User: The target is the DUF7736 domain-containing protein from Lactococcus lactis.

Target sequence: MTKIANNKLITKRDLAILTAYTGYMFGEFLDFHEYSEELLGHRIFTNEYKNIELTKKLHKCSKQDFLELHEKLIQEAEK

Starting antibody Fv, numbered sequentially along each chain: VH: QVQLQQSGAELMKPGASVKISCKSTGYTYSLYVMEWIKQRPGHGLEWIGEIFIYDGVTNYNEKFKGKATFTADTSSNTAYMQLSSLTFEDSAVYYCARLGMFGFDLIIDYWGQGTSVTVSS VL: DIVMTQSPSSLSASLGGRVTITCKASQDINNRIGWYQHRPGKGPRLLIHYASTLAPGIPSRFSGGGSGRDYSFNISNLEPEDIATYYCLQEKNLNTFGGGTKLEIK

In silico complex, binder last:
Amino acid sequence: MTKIANNKLITKRDLAILTAYTGYMFGEFLDFHEYSEELLGHRIFTNEYKNIELTKKLHKCSKQDFLELHEKLIQEAEK
Amino acid sequence: QVQLQQSGAELMKPGASVKISCKSTGYTYSLYVMEWIKQRPGHGLEWIGEIFIYDGVTNYNEKFKGKATFTADTSSNTAYMQLSSLTFEDSAVYYCARLGMFGFDLIIDYWGQGTSVTVSS
Amino acid sequence: DIVMTQSPSSLSASLGGRVTITCKASQDINNRIGWYQHRPGKGPRLLIHYASTLAPGIPSRFSGGGSGRDYSFNISNLEPEDIATYYCLQEKNLNTFGGGTKLEIK
């Protein structure tokens, strides 16, 4: 998956952004976990993902990254 | 096509230990928690506990603490449950099941086929 | 521990009919409840999650509802394939199955 991203395709981080924003798993859990800790600015124990308030917060906080990813993908498709 | 493949049936004597495996194959992107469930003949489903595959954190139903032990091998996408000091009450079908993400809901979505453990003298 | 009280323990109903199964939680579980079908010789199958949301591929004759501590599950237009035991599962704090409801069609 990540080797495709070398040339203009979706990265591991892009998949993590999609996971955080949509609530559907797009890639590996550890990439999503790392992104989530980066996004929220603190450590997350893995059992905290069972708390819907955390996943709602991830959705809210990832919106800007998702919009930037969407713009990136549209620009690549128009080439 | 996600599939949880469990190890085969076990015939055991009282006092022995048994280890059941559960391997995820097919689409695995949502696998990070494995659940374990027991069903004795003529009884309902009973939650034993869970393991968070990537960091090994476990949660046990208090009833099974000391009876069940969970481990996992992330390199092979395989979870294990060991049952110790077997008694006749441990005779049951044991299921593994995964916790999946469906929008912002975390649910048990796929179940293994079950592993029958029979404890007999 | 959150106790789930499922009613009734068994049902008998006619083909094409309708049944209702209930689960009462010992505390508010904020819709963190799923409904599962367990046919003999097979692993359980998810039908409903988050109290009322149909799982992918599940026919709309299955439905769920409720809130707080009181939840219901319905099957309409009963078919022979619906012979099974049905369970609720709370996932708010750890996991607890209801006692199960054995459905027979006669």

Model: Every structure and binding change discussed here is a computational prediction rather than an experimental observation.

User: What does heavy Tyr29→Val do?

Model: It is expected to hurt badly. In CDR-H1, Tyr29 rests against the target's Phe26 and Gly27, whereas the valine variant has no reliable docking position. A short, branched side chain probably cannot cover what the ring covers. The starting design remains the incumbent, the best so far.

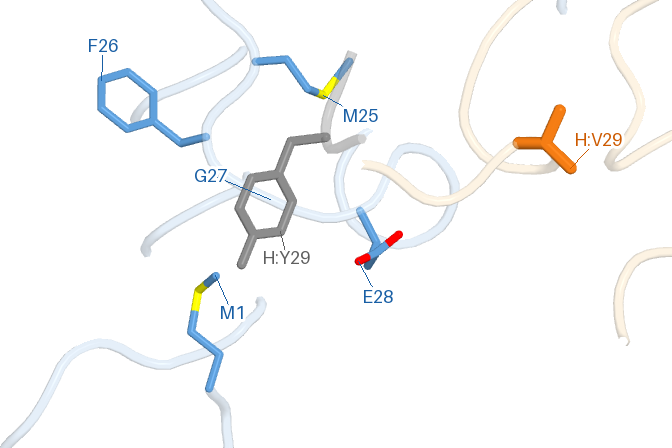
Heavy Tyr29→Val, overlaid on the incumbent's pose near target Phe26 and Gly27, with the old side chain gray, the new one orange and target residues blue. Only one of the repeated predictions is pictured each time, with dashes for its possible hydrogen bonds; some don't hold up in repeat predictions, and the text doesn't count them.

User: And heavy Leu106→Met?

Model: Little change is expected. Leu106, in CDR-H3, lies against target Lys50, and methionine keeps that contact while also reaching Tyr49. Either hydrophobic side chain seems to suit the lysine's hydrocarbon stem. Leucine stays.

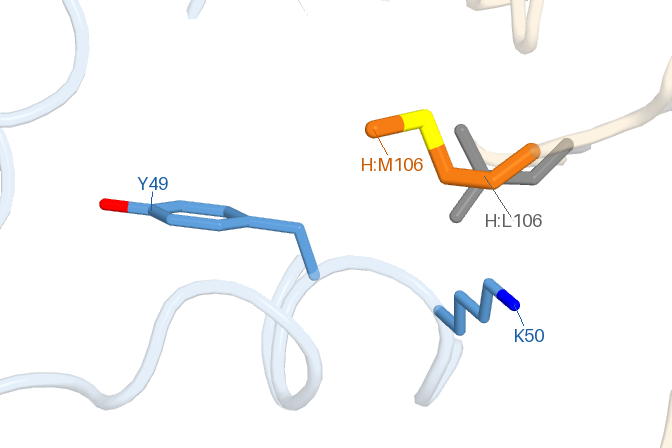
Heavy Leu106→Met beside target Tyr49 and Lys50.

User: How does heavy Tyr54→Asn fare?

Model: This substitution is expected to hurt, so it is dropped. The CDR-H2 tyrosine leans on Phe29 and Leu30 in a target helix; with asparagine, the placement of the antibody becomes uncertain. A small polar amide is probably a poor partner for that hydrophobic patch.

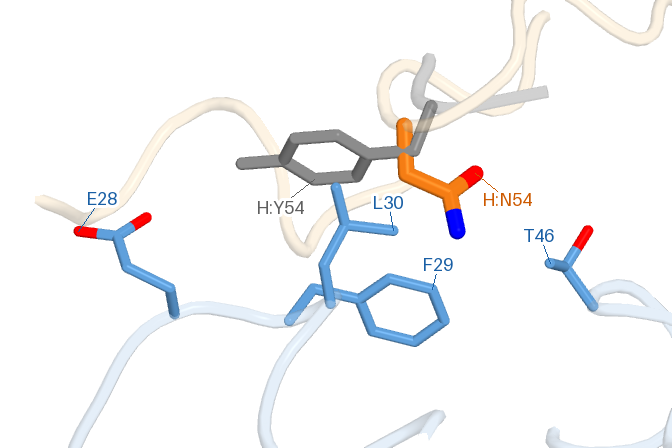
Heavy Tyr54→Asn, overlaid on the incumbent's pose near target Phe29 and Leu30.

User: What about heavy Gly103→Val?

Model: Valine is expected to hurt a great deal. Gly103, in CDR-H3, only grazes target Thr22, Gly23 and Tyr24, yet the variant yields no dependable complex. Branching right beside the backbone may crowd the target or disfavor the loop's shape. The incumbent stands.

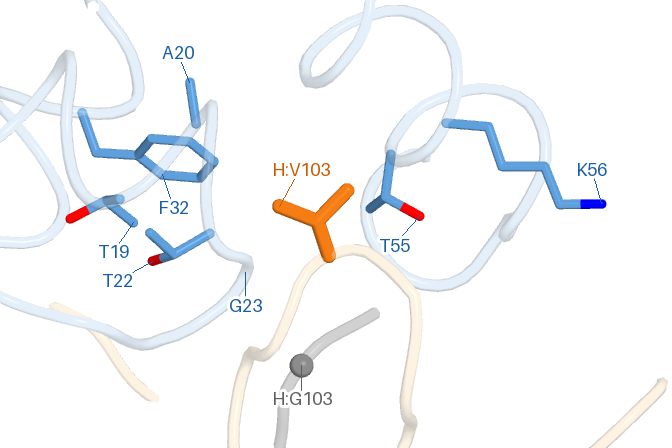
Heavy Gly103→Val, overlaid on the incumbent's pose near target Thr22 and Gly23.

User: What happens with heavy Phe102→Ser?

Model: It is expected to hurt severely and is discarded. This CDR-H3 phenylalanine just brushes target Gly23 and Tyr24, but serine leaves the binding arrangement unresolved. Such light contact does not explain the loss; perhaps the bulky side chain supports the antibody loop itself.

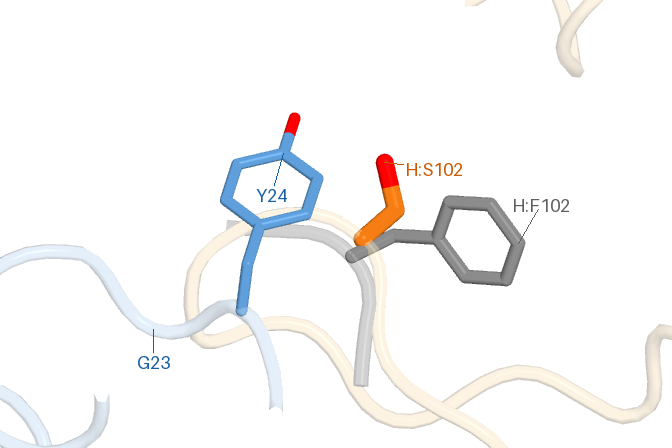
Heavy Phe102→Ser, overlaid on the incumbent's pose near target Gly23 and Tyr24.

User: And heavy Phe102→Tyr?

Model: That is expected to be about neutral. Tyrosine skims target Gly23 and Tyr24 as phenylalanine does, so the added hydroxyl seems tolerated. Elsewhere, heavy Leu31 meets target Tyr49 and heavy Val57 meets target Asn47, with no clear benefit. Phe102 stays.

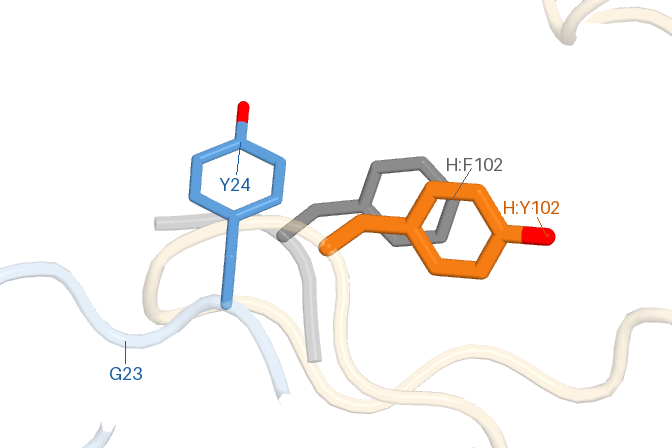
Heavy Phe102→Tyr beside target Gly23 and Tyr24.

User: What does heavy Tyr32→His do?

Model: Predicted binding hardly moves. Both rings sit against target Phe29, suggesting that a smaller, more polar ring can fill this CDR-H1 position. Heavy Tyr29, Leu31 and Val57 pick up contacts with target Met25, Tyr49 and Asn47 respectively, but the incumbent is unchanged.

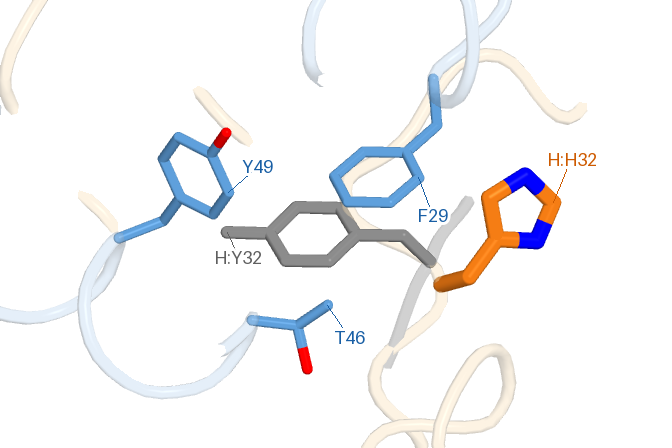
Heavy Tyr32→His beside target Phe29, Thr46 and Tyr49.

User: How about light Arg32→Trp?

Model: Expect it to hurt heavily. Arg32, in CDR-L1, makes only glancing contact with target Lys50 and Ile52, and the tryptophan variant cannot be placed with confidence. A broad, rigid ring may not fit where a flexible side chain does, though the contacts leave the cause open. Arginine stays.

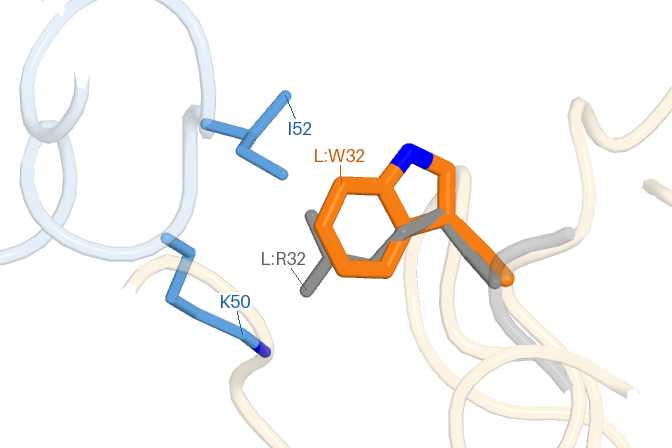
Light Arg32→Trp, overlaid on the incumbent's pose near target Lys50 and Ile52.

User: What about heavy Tyr29→Phe?

Model: This is expected to hurt badly and is set aside. Tyrosine's contact with target Phe26 and Gly27 gives way to an uncertain complex, although only the hydroxyl is removed. Together with the valine result, that suggests a ring alone is insufficient. No hydrogen bond from the hydroxyl to the target is evident, so its role is unexplained.

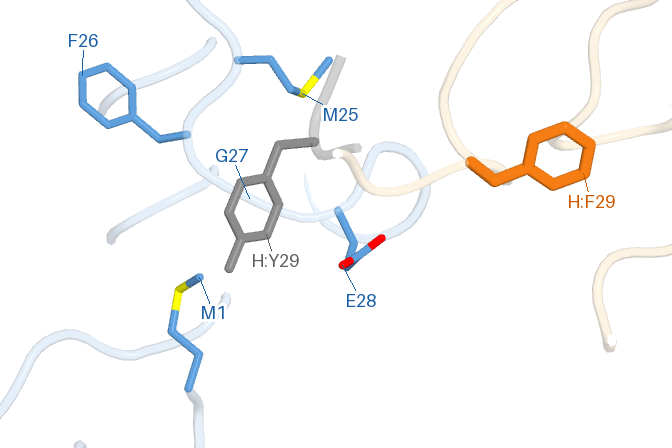
Heavy Tyr29→Phe, overlaid on the incumbent's pose near target Met25, Phe26 and Gly27.

User: And heavy Phe102→Met?

Model: No real difference is expected. Methionine keeps the same faint contact with target Gly23 and Tyr24. Since it and tyrosine are tolerated while serine is not, size or reach seems to matter more than aromaticity. The incumbent keeps phenylalanine.

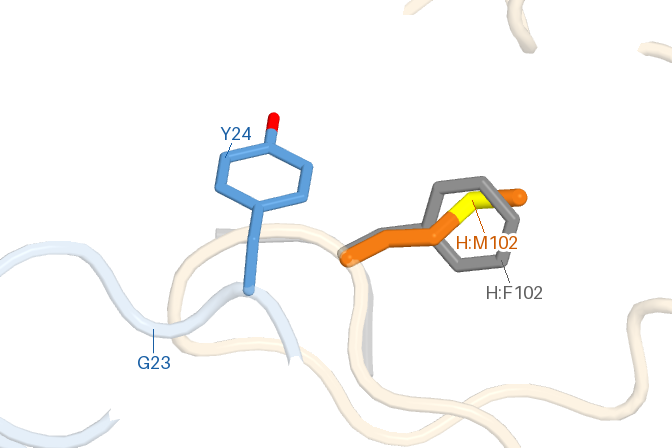
Heavy Phe102→Met beside target Gly23 and Tyr24.

User: What does heavy Val57→Ile do?

Model: It is expected to help. Val57, in CDR-H2, has no consistent contact with the target, while isoleucine settles against Phe45 and Asn47. The extra carbon plausibly bridges a small gap while preserving the branched shape. Heavy Leu31 also gains contact with target Tyr49, and heavy Tyr54 with target Thr46. This variant becomes the incumbent.

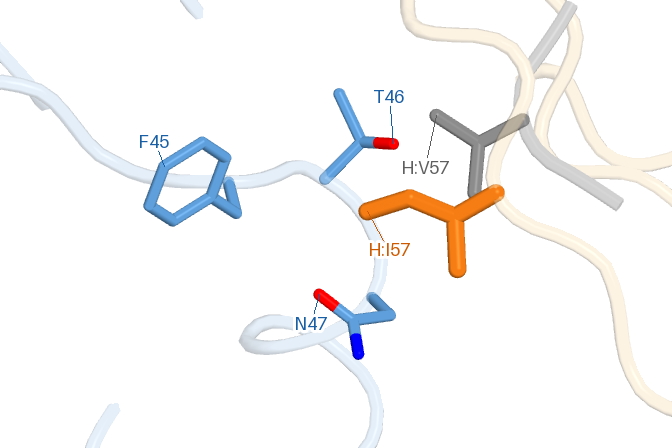
Heavy Val57→Ile beside target Phe45, Thr46 and Asn47.

User: How does heavy Glu50→His fare?

Model: Histidine is expected to hurt greatly. The CDR-H2 glutamate forms a salt bridge with target Lys50, and the variant has no trustworthy binding position. A mostly neutral ring cannot supply the negative charge that pairs with lysine, which likely accounts for the loss. Glu50 stays.

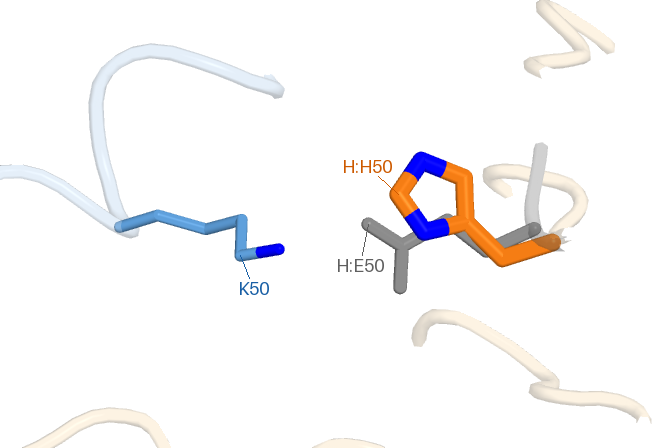
Heavy Glu50→His beside target Lys50.

User: What about heavy Tyr29→Val now that Ile57 is present?

Model: Again it is expected to hurt badly. In this incumbent, Tyr29 lies against target Met25 and Phe26, and valine once more leaves the docking uncertain. The gain at heavy position 57 apparently cannot make up for losing tyrosine, which is retained.

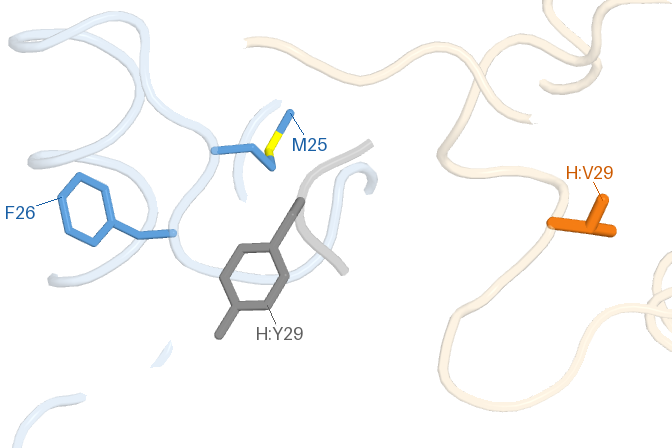
Heavy Tyr29→Val, overlaid on the incumbent's pose near target Met25 and Phe26.

User: And heavy Asp55→Gln?

Model: The substitution is expected to hurt sharply and is rejected. Asp55, in CDR-H2, nestles against target Thr46 and hydrogen-bonds to both its side chain and its backbone. With glutamine, no convincing complex emerges. The longer, uncharged side chain probably cannot reproduce that close polar fit.

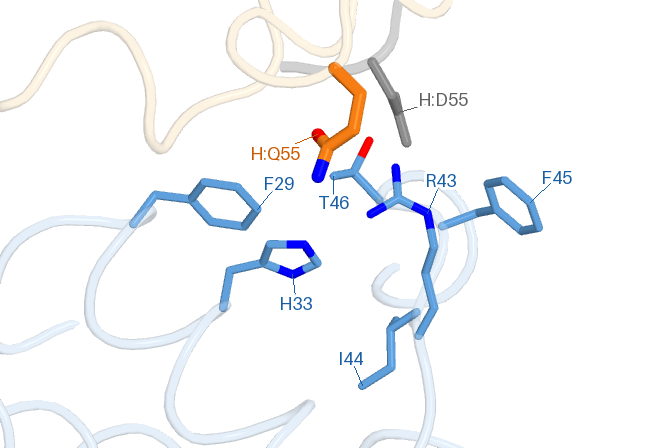
Heavy Asp55→Gln, overlaid on the incumbent's pose near target Phe45 and Thr46.

User: What does heavy Gly103→Asn do?

Model: It is expected to help a great deal. In the incumbent, Gly103 forms a backbone-to-backbone hydrogen bond with target Gly23; asparagine preserves it and adds contact with Tyr24. Nearby, heavy Phe104 gains contact with target Tyr21 and a backbone hydrogen bond to Thr55, and heavy Leu106 reaches target Tyr49. Heavy Leu31 lets go of target Phe29 and Tyr49.

Asparagine is unbranched at its first side-chain carbon and tolerates backbone shapes otherwise typical of glycine, which may explain why it suits a position that valine does not. The new incumbent carries Ile57 and Asn103.

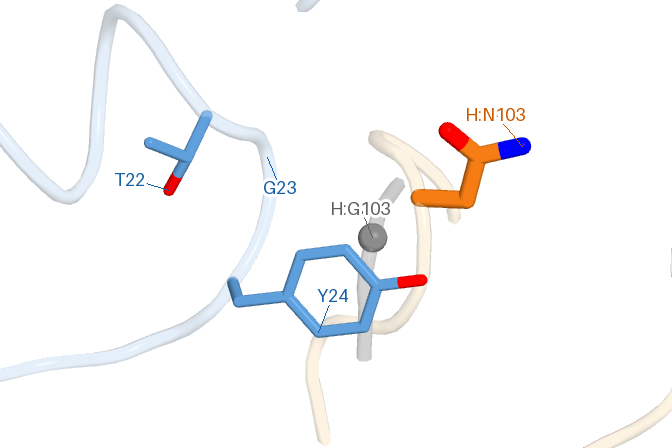
Heavy Gly103→Asn beside target Thr22, Gly23 and Tyr24.

User: How about heavy Phe104→Tyr?

Model: Tyrosine is expected to help. Phe104, in CDR-H3, sits among target Tyr21, Thr22, Gly23, Thr55 and His59. Tyrosine keeps the packing with Thr22, Gly23 and Thr55 and the backbone bond to Gly23. It adds contact with Ala20 and hydrogen-bonds to the backbone of Ala20 and Tyr21, so its hydroxyl probably satisfies polar groups that phenylalanine cannot.

That appears to outweigh losing the packing with Tyr21 and His59 and the hydrogen bond to Thr55. Elsewhere, heavy Tyr32 gains a hydrogen bond to the target's Thr46 backbone, while heavy Leu99 loses touch with target Lys50. Tyr104 joins the incumbent.

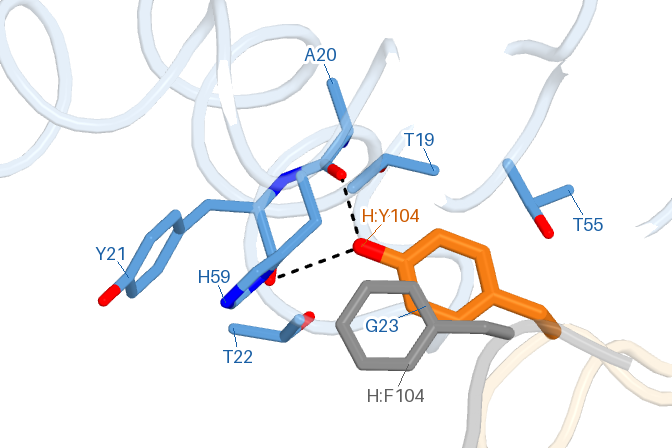
Heavy Phe104→Tyr among target Ala20, Tyr21, Thr22, Gly23, Thr55 and His59.

User: And heavy Phe102→Leu?

Model: This one is expected to hurt. Phe102 now rests on target Tyr24, as does leucine, but heavy Tyr29 loses contact with target Gly27. Leucine's shorter, branched shape may fit less well than a ring or methionine, although those alternatives were compared in an earlier background. Phenylalanine stays.

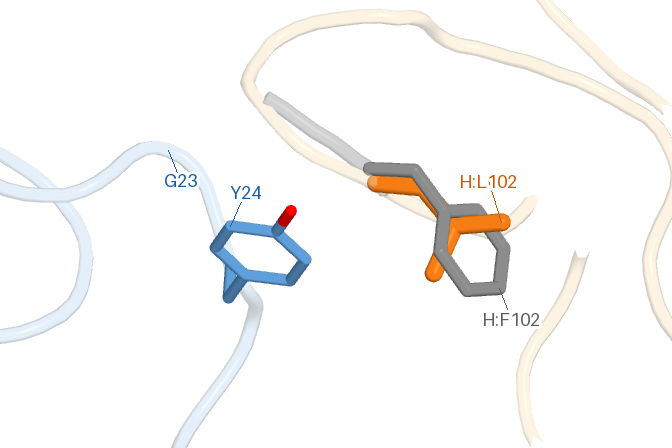
Heavy Phe102→Leu beside target Gly23 and Tyr24.

User: What happens with heavy Val33→Leu?

Model: It is expected to hurt substantially. Val33, in CDR-H1, makes no lasting target contact, and leucine merely grazes Lys50. Heavy Tyr32 loses its hydrogen bond to target Thr46, and heavy Tyr104 exchanges contact with target Ala20 for His59. The larger side chain may nudge neighboring loops out of position. The incumbent holds.

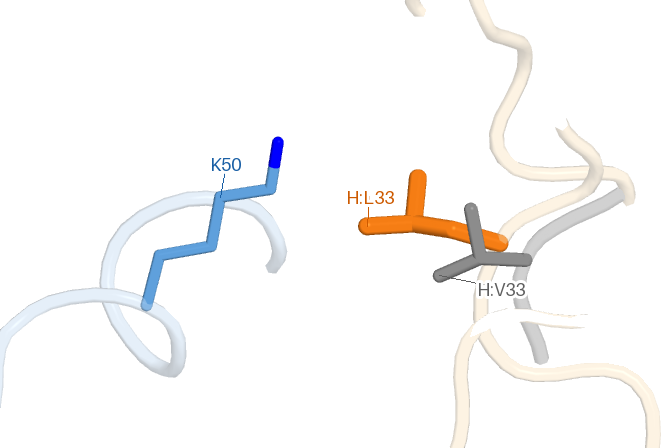
Heavy Val33→Leu beside target Lys50.

User: Which design comes out best overall?

Model: The one carrying heavy Val57→Ile + Gly103→Asn + Phe104→Tyr, with the light chain unchanged. It is predicted to bind far better than the starting design, and its interface is modelled with confidence.

Final sequence: VH: QVQLQQSGAELMKPGASVKISCKSTGYTYSLYVMEWIKQRPGHGLEWIGEIFIYDGITNYNEKFKGKATFTADTSSNTAYMQLSSLTFEDSAVYYCARLGMFNYDLIIDYWGQGTSVTVSS VL: DIVMTQSPSSLSASLGGRVTITCKASQDINNRIGWYQHRPGKGPRLLIHYASTLAPGIPSRFSGGGSGRDYSFNISNLEPEDIATYYCLQEKNLNTFGGGTKLEIK

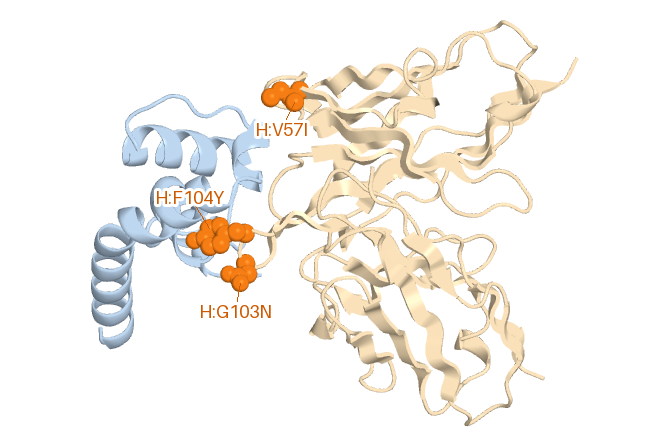
The final complex, with the target pale blue, the binder pale orange and side chains that differ from the start as orange spheres.

User: What does this target want from a binder?

Model: The predictions favor an interface carried by the heavy chain. Along target Ala20 to Tyr24, they favor CDR-H3 backbone bonding to Gly23, asparagine at heavy 103 against Tyr24, and tyrosine at heavy 104 to combine packing with hydrogen bonds to the target's backbone. Heavy 102 prefers a long or aromatic side chain: phenylalanine, tyrosine or methionine.

From target Met25 to Phe29, they favor rings: specifically tyrosine at heavy 29, and tyrosine at heavy 54 and 32. Histidine is tolerated at 32, though only tested before that tyrosine gains its hydrogen bond.

From target Phe45 to Lys50, they favor heavy Asp55 bonding to Thr46, heavy Glu50 pairing with Lys50, and heavy Ile57 reaching Phe45 and Asn47. Leucine or methionine at heavy 106 covers the lysine, as does heavy Phe52, which is never varied.

They disfavor replacing either acidic anchor with the neutral residues tried, trimming heavy Tyr29 or Tyr54, putting serine or leucine at heavy 102, and putting valine at heavy 103. They also disfavor leucine at heavy 33 and tryptophan at light 32, where little direct contact does not mean there is room for more bulk.